The binder, a nanobody, covers a mostly helical surface of dynein light chain, where small hydrophobic side chains lie among acidic and basic ones. The structures and binding effects described here may be plausible, but all are computed and none is measured.

Target sequence: MVADNADMKAAIKSVDMAEAMQEDAVAVARKAMEDFHIEKDIAQHIKKEFDGKYGSTWHCIVGRNFGSFVTHETKHFIYFYLGHVAILLFKTQ

Starting nanobody: QVQLVESGGGLVQVGGSLRLSCVVSGSEVSLWIIGWYRQAPGKRREMVADIFFTSTITYAGSVKGRFTISRDNAKKTSYLQMNNVKPEDTGVYYCRLLSLYVYWGQGTQVTVSS

Predicted complex (target, then binder):
């Protein structure tokens, strides 16, 4: 790709999270995808930003066409797309 | 609804200073990932400075040491202090807020004259 577009459309697919936190998740993910190109690095950045703001312990998976089933802390789960990239973000403990 | 309004642009002489402001209204976001971008005639819009919500700041190399970005969360305002301006700093300056959507202001013109 010649350039990634920071304006990629967000599509929230499954969520148990306060609206302000959902907006933070999407915003951090937009910035991470702008600054990093490897899915692991994107995931690491999102996780670190959320640990810093909302406390430990967050987990993040970034990729395409994956299934997932996780146990998460109530009100601390989001699964969304930015363009064609899927992002799973949730907190445990 | 979220709106961003830039102000403070204008004519400034080479080596001078100018302070831009971006007021964010209608936002209830708890995270302020806000930045400044500029576009010179015939060129692509480029990042000037960004603030992450953990307060990490990134500058474009061409402005580092001359420009300073700041954020006043109580006033919902971001500032760009432009010092020692150069002709290549001429352009339209936009603020950007990242959230569920990407929000842009209308832009404010900065013109550096010799």
């Amino acid at each position: 790709m010649v350039a990634d577009n920071a304006d990629m459309k967000a599509a929230i697919k499954s969520v148990d999270m306060a609206e302000a936190m959902q907006e933070d998740a999407v915003a951090v993910a937009r910035k991470a995808m702008e600054d990093f190109h490897i899915e692991k690095d994107i995931a690491q950045h999102i996780k670190k930003e959320f640990d810093g703001k909302y406390g430990s312990t967050w987990h993040c998976i970034v990729g395409r066409n994956f299934g997932s089933f996780v146990t998460h802390e109530t009100k601390h789960f989001i699964y969304f797309y930015l363009g064609h990239v899927a992002i799973l973000l949730f907190k445990t403990q | 609804q979220v709106q961003l309004v830039e102000s403070g642009g204008g004519l400034v002489q080479v080596g001078g200073s100018l302070r831009l402001s971006c007021v964010v209204s209608g936002s209830e976001v708890s995270l302020w990932i806000i930045g400044w971008y500029r576009q010179a005639p015939g060129k692509r819009r480029e990042m000037v400075a960004d603030i992450f919500f953990t307060s990490t700041i990134t500058y474009a190399g061409s402005v580092k040491g001359r420009f300073t970005i700041s954020r006043d969360n109580a006033k919902k305002t971001s500032y760009l202090q432009m010092n020692n301006v150069k002709p290549e700093d001429t352009g339209v300056y936009y603020c950007r807020l990242l959230s569920l959507y990407v929000y842009w202001g209308q832009g404010t013109q900065v013109t550096v004259s010799s």

Numbering is sequential along each chain and follows no antibody scheme. At the start, the nanobody's CDR1 touches target A27 and V28, its CDR2 reaches from target V28 and K31 to E49 and K53, and its CDR3 lies along target V26, R30, K31 and E34. Each mutant changes one nanobody residue in the running best and is compared with that design.

## Mutant 1: L100N

L100, in CDR3, rests against target V26 and makes a backbone hydrogen bond to target R30. Asparagine here is predicted to diminish binding sharply. The mutant has no reliable docked position, perhaps because a polar amide is a poor partner for the valine surface.

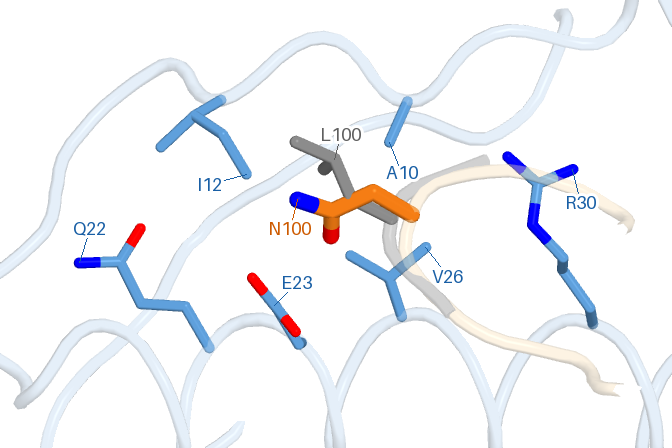
L100N near target E23, V26 and R30, with the old side chain gray, the new one orange and target residues blue. Only one of the repeated predictions is pictured each time, with dashes for its possible hydrogen bonds; the discussion ignores those that don't recur across predictions.

## Mutant 2: L31P

L31, in CDR1, has no consistent contact with the target. Proline is predicted to be harmless but no improvement, so leucine stays. The ring leans on target K53, and the CDR2 contacts with target E49 rearrange, apparently with little net effect.

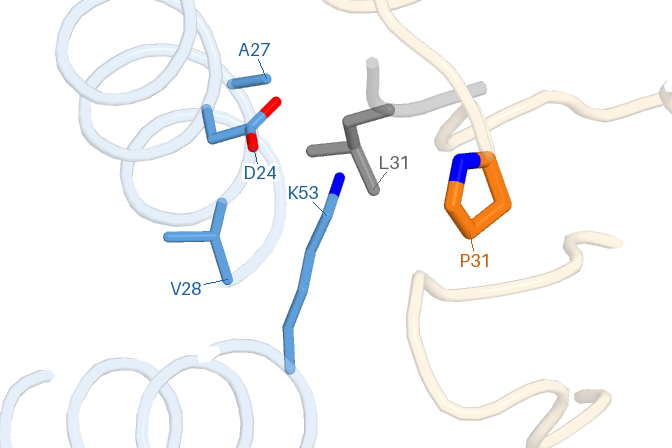
L31P with target D24, A27, V28 and K53.

## Mutant 3: R96W

R96, in CDR3, forms a salt bridge with target E34 while lying near the like charge of target K31. The tryptophan mutant comes out far behind in the prediction. It finds no dependable binding arrangement. Loss of the salt bridge is a likely cause, and the bulky ring may add to the damage.

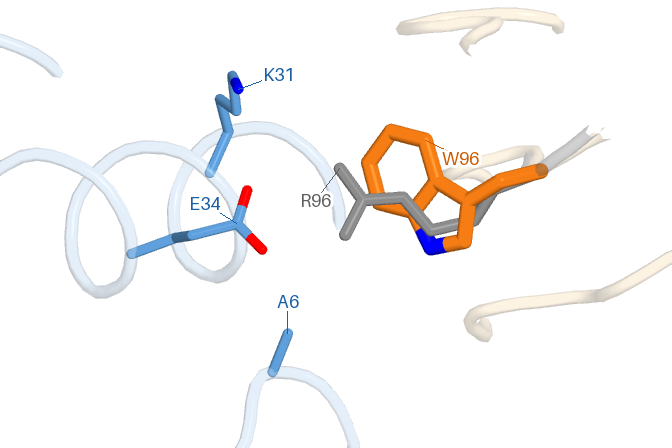
R96W laid onto the earlier design's pose, with target A6, K31 and E34.

## Mutant 4: S99R

S99, in CDR3, hydrogen-bonds to target R30 through the backbone. Arginine leaves predicted binding about the same and is not kept. The backbone bond survives, and the long side chain lies against target E23 and forms a salt bridge with it. Such a pair may earn little if it must compete with water and immobilize a flexible side chain.

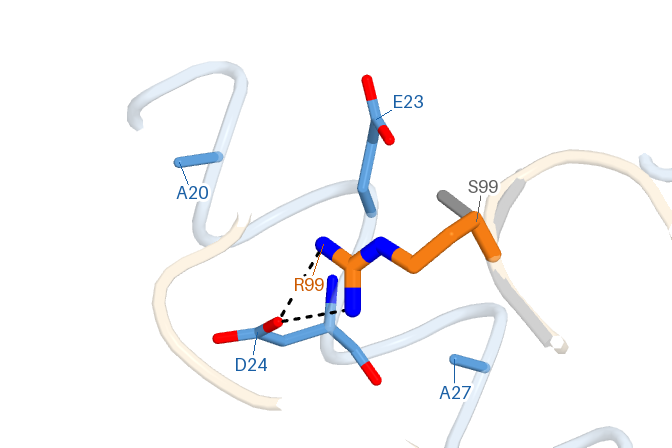
S99R with target A20, E23, D24 and A27.

## Mutant 5: V102S

V102, in CDR3, sits against target R30. Serine is computed to be unfavorable. It makes no lasting target contact, and the backbone bond from nanobody S99 to target R30 disappears. Valine probably covers the nonpolar stretch of the arginine side chain in a way that a small polar residue cannot.

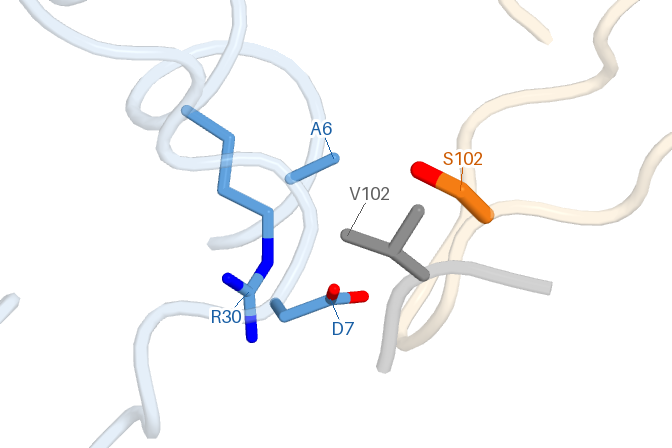
V102S with target A6, D7 and R30.

## Mutant 6: L100I

Isoleucine replaces the leucine that touches target V26 and bonds to target R30. The prediction is essentially unchanged, and leucine remains. I100 preserves those interactions and also reaches target E23. Set beside the asparagine result, this suggests that hydrophobic character matters more here than exact shape.

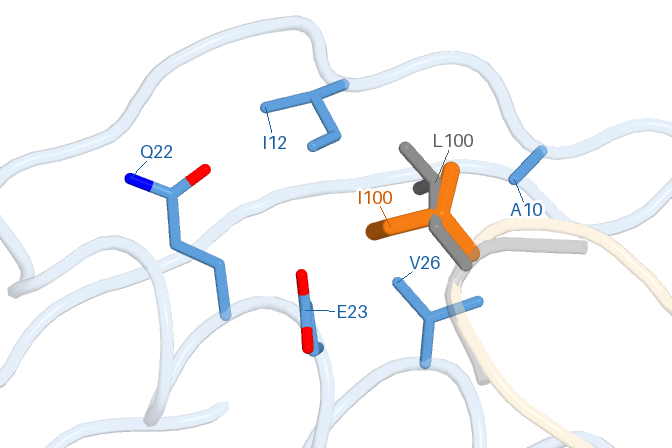
L100I with target A10, I12, Q22, E23 and V26.

## Mutant 7: F52L

F52, in CDR2, lies against target K31. Leucine is predicted to boost binding, and this mutant becomes the running best. L52 touches both target K31 and E49, while nanobody F53 gains a backbone hydrogen bond to that glutamate and nanobody T54 settles against it. The smaller side chain may let the loop seat more closely, although similar neighboring contacts appear with L31P and bring no gain.

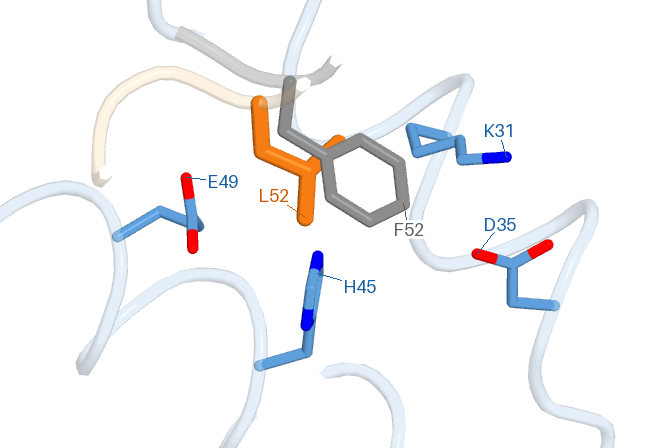
F52L with target K31, D35, H45 and E49.

## Mutant 8: W32S

W32, in CDR1, makes no sustained contact with the target. With F52L in place, serine is predicted to be neutral, and tryptophan is retained. S32 hydrogen-bonds to target D24, but nanobody F53 and T54 lose their backbone bonds to target E49. The gain and the losses may cancel.

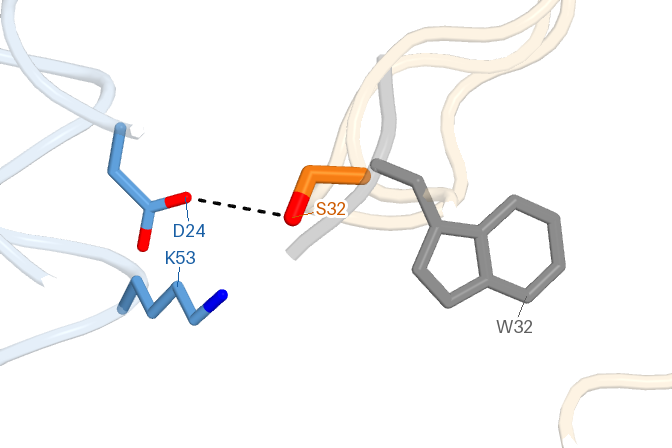
W32S with target D24 and K53.

## Mutant 9: S99T

Threonine adds a methyl group to S99, whose backbone bonds to target R30. This change is predicted to be harmful. T99 only grazes target E23, V26, A27 and R30, and the bond is gone. Because the much longer arginine is tolerated, branching next to the backbone is a likelier problem than size.

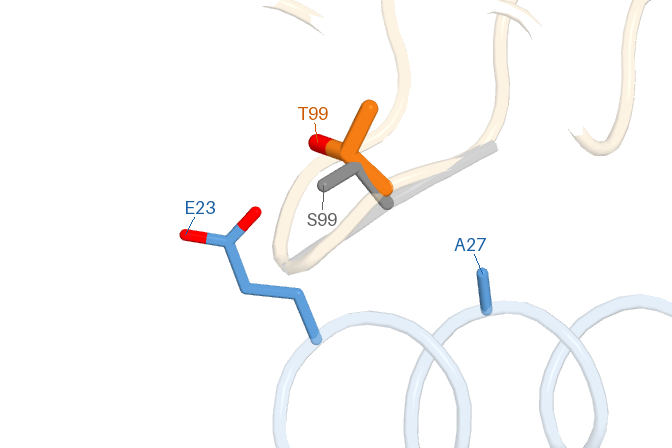
S99T with target E23 and A27.

## Mutant 10: V102A

In the running best, V102 touches target N5 as well as R30. The alanine mutant comes out behind in the prediction. A102 just brushes target D7 and R30, and nanobody S99 again loses its backbone bond. Alanine and serine both falling short suggests that valine's bulk helps hold CDR3 against the arginine.

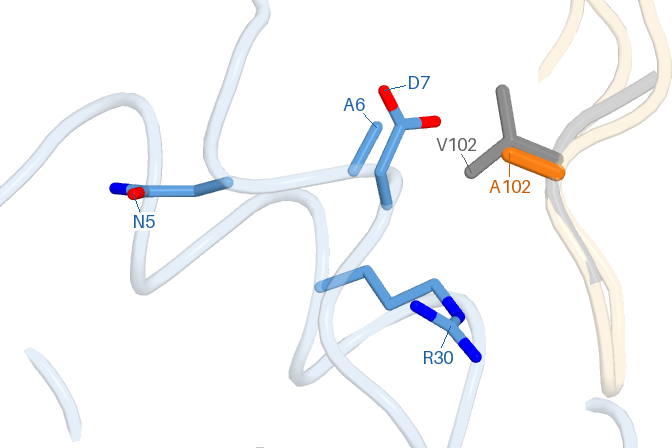
V102A with target N5, A6, D7 and R30.

## Mutant 11: D50Q

D50, in CDR2, contacts target K31 and forms a salt bridge with it, close to the like charge of target E34. Glutamine is predicted to diminish binding. Q50 still touches the lysine, but the salt bridge is lost, as is the backbone bond from nanobody F53 to target E49. The attraction to the lysine seems worth more than relief from the nearby repulsion.

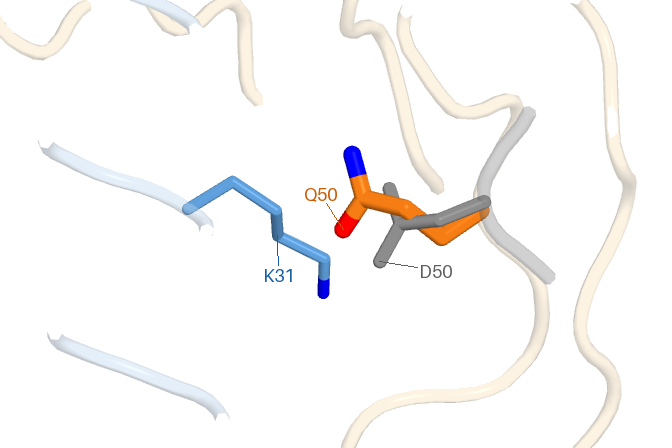
D50Q with target K31.

## Mutant 12: F53K

F53, in CDR2, nestles among target D24, V28, E49, F50 and K53, with a backbone bond to E49. Lysine is computed to be strongly unfavorable. No credible placement of the mutant emerges. Despite the acidic neighbors, the site probably acts as a hydrophobic pocket, where a charge would be partly buried and close to the target's own K53.

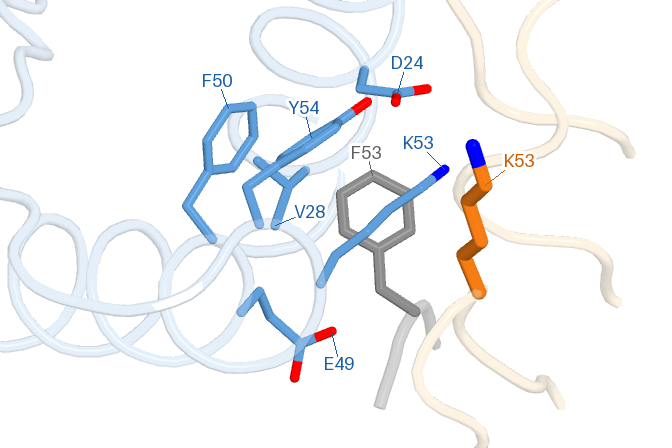
F53K laid onto the earlier design's pose, with target D24, V28, E49, F50, K53 and Y54.

## Mutant 13: R96N

Asparagine replaces R96, the salt-bridge partner of target E34. It is predicted to be very harmful. N96 has no stable target contact, and nanobody F53 loses its contact with target D24 and its backbone bond to target E49. With both a small and a large neutral residue faring badly, the position appears to need arginine's charge and reach.

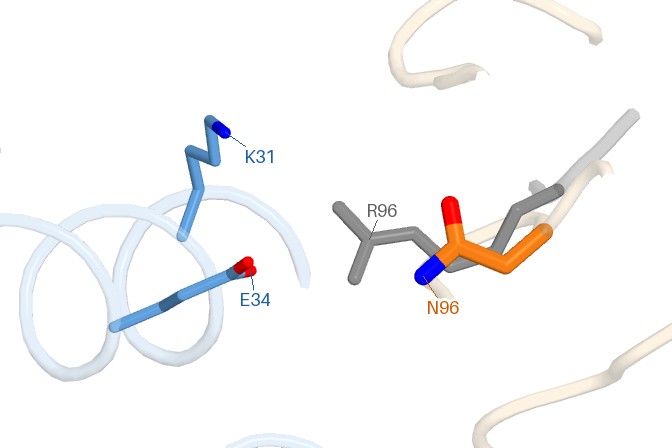
R96N with target K31 and E34.

## Mutant 14: S30A

S30, in CDR1, makes only glancing contact with target D24 and K53. Alanine is predicted to be harmless, though no better, and serine stays. A30 does not engage the target consistently, which suggests that the hydroxyl contributes little in this design.

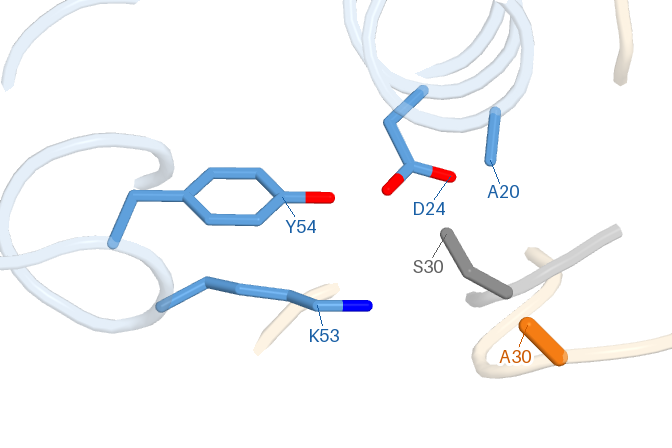
S30A with target A20, D24, K53 and Y54.

## Mutant 15: F53L

Leucine replaces F53 in the pocket lined by target D24, V28, E49, F50 and K53. The mutant comes out ahead in the prediction and becomes the running best, now carrying F52L/F53L. L53 touches the same residues and keeps the backbone bond to target E49, so the contacts do not explain the gain. Leucine may simply fit more comfortably while staying hydrophobic, as lysine does not.

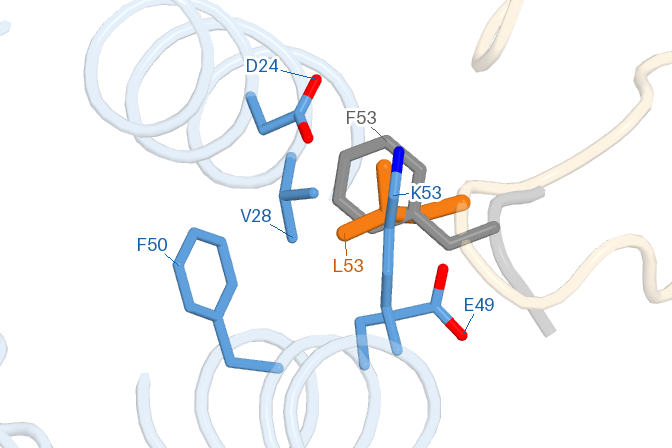
F53L with target D24, V28, E49, F50 and K53.

## Mutant 16: W32S

In the F52L/F53L design, W32 skims target D24 and K53. Serine is predicted to be helpful and is carried forward. S32 sits against target D24 and hydrogen-bonds to it, and nanobody S30 gains a hydrogen bond to target E23, while CDR3-side contacts with target V2 and N5 lapse. This time the CDR2 backbone bonds to target E49 hold. The background differs from that of mutant 8 only by F53L, so leucine may let CDR1 approach the acidic patch without unseating CDR2.

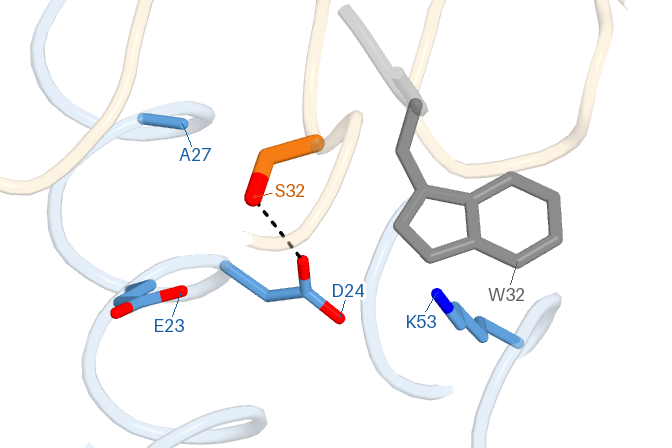
W32S in the F52L/F53L design, with target E23, D24, A27 and K53.

## What the target asks of a binder

The overall best design is W32S/F52L/F53L, which comes out far ahead of the starting nanobody in the prediction and has a confidently modelled interface.

Final nanobody: QVQLVESGGGLVQVGGSLRLSCVVSGSEVSLSIIGWYRQAPGKRREMVADILLTSTITYAGSVKGRFTISRDNAKKTSYLQMNNVKPEDTGVYYCRLLSLYVYWGQGTQVTVSS

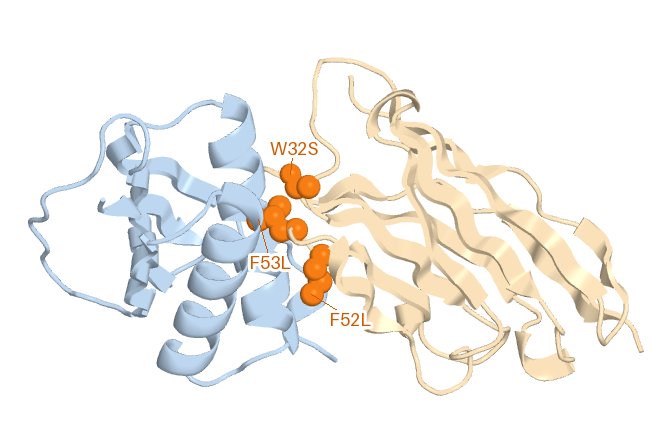
The whole final complex, with the target pale blue, the nanobody pale orange and the changed side chains at 32, 52 and 53 as orange spheres.

The predictions favor hydrophobic side chains on the helical surface, supported by complementary charges. Nanobody position 53 fills the pocket at target V28 and F50, and position 52 lies between target K31 and E49, with leucine preferred to phenylalanine at both. Nanobody I33 and L98, never varied, cover target A27 and K31. The salt bridges from nanobody R96 to target E34 and from nanobody D50 to target K31 are both worth preserving.

Along target R30, the predictions favor valine at nanobody position 102, leucine or isoleucine at 100, and an unbranched residue at 99 that keeps the backbone hydrogen bond. Serine at nanobody position 32 suits target D24, but shows a benefit only with leucine at 53.

The changes to avoid in the nanobody are lysine at 53, neutral replacements at 96 or 50, asparagine at 100, threonine at 99 and smaller residues at 102. An added contact, even a salt bridge, does not by itself improve predicted binding.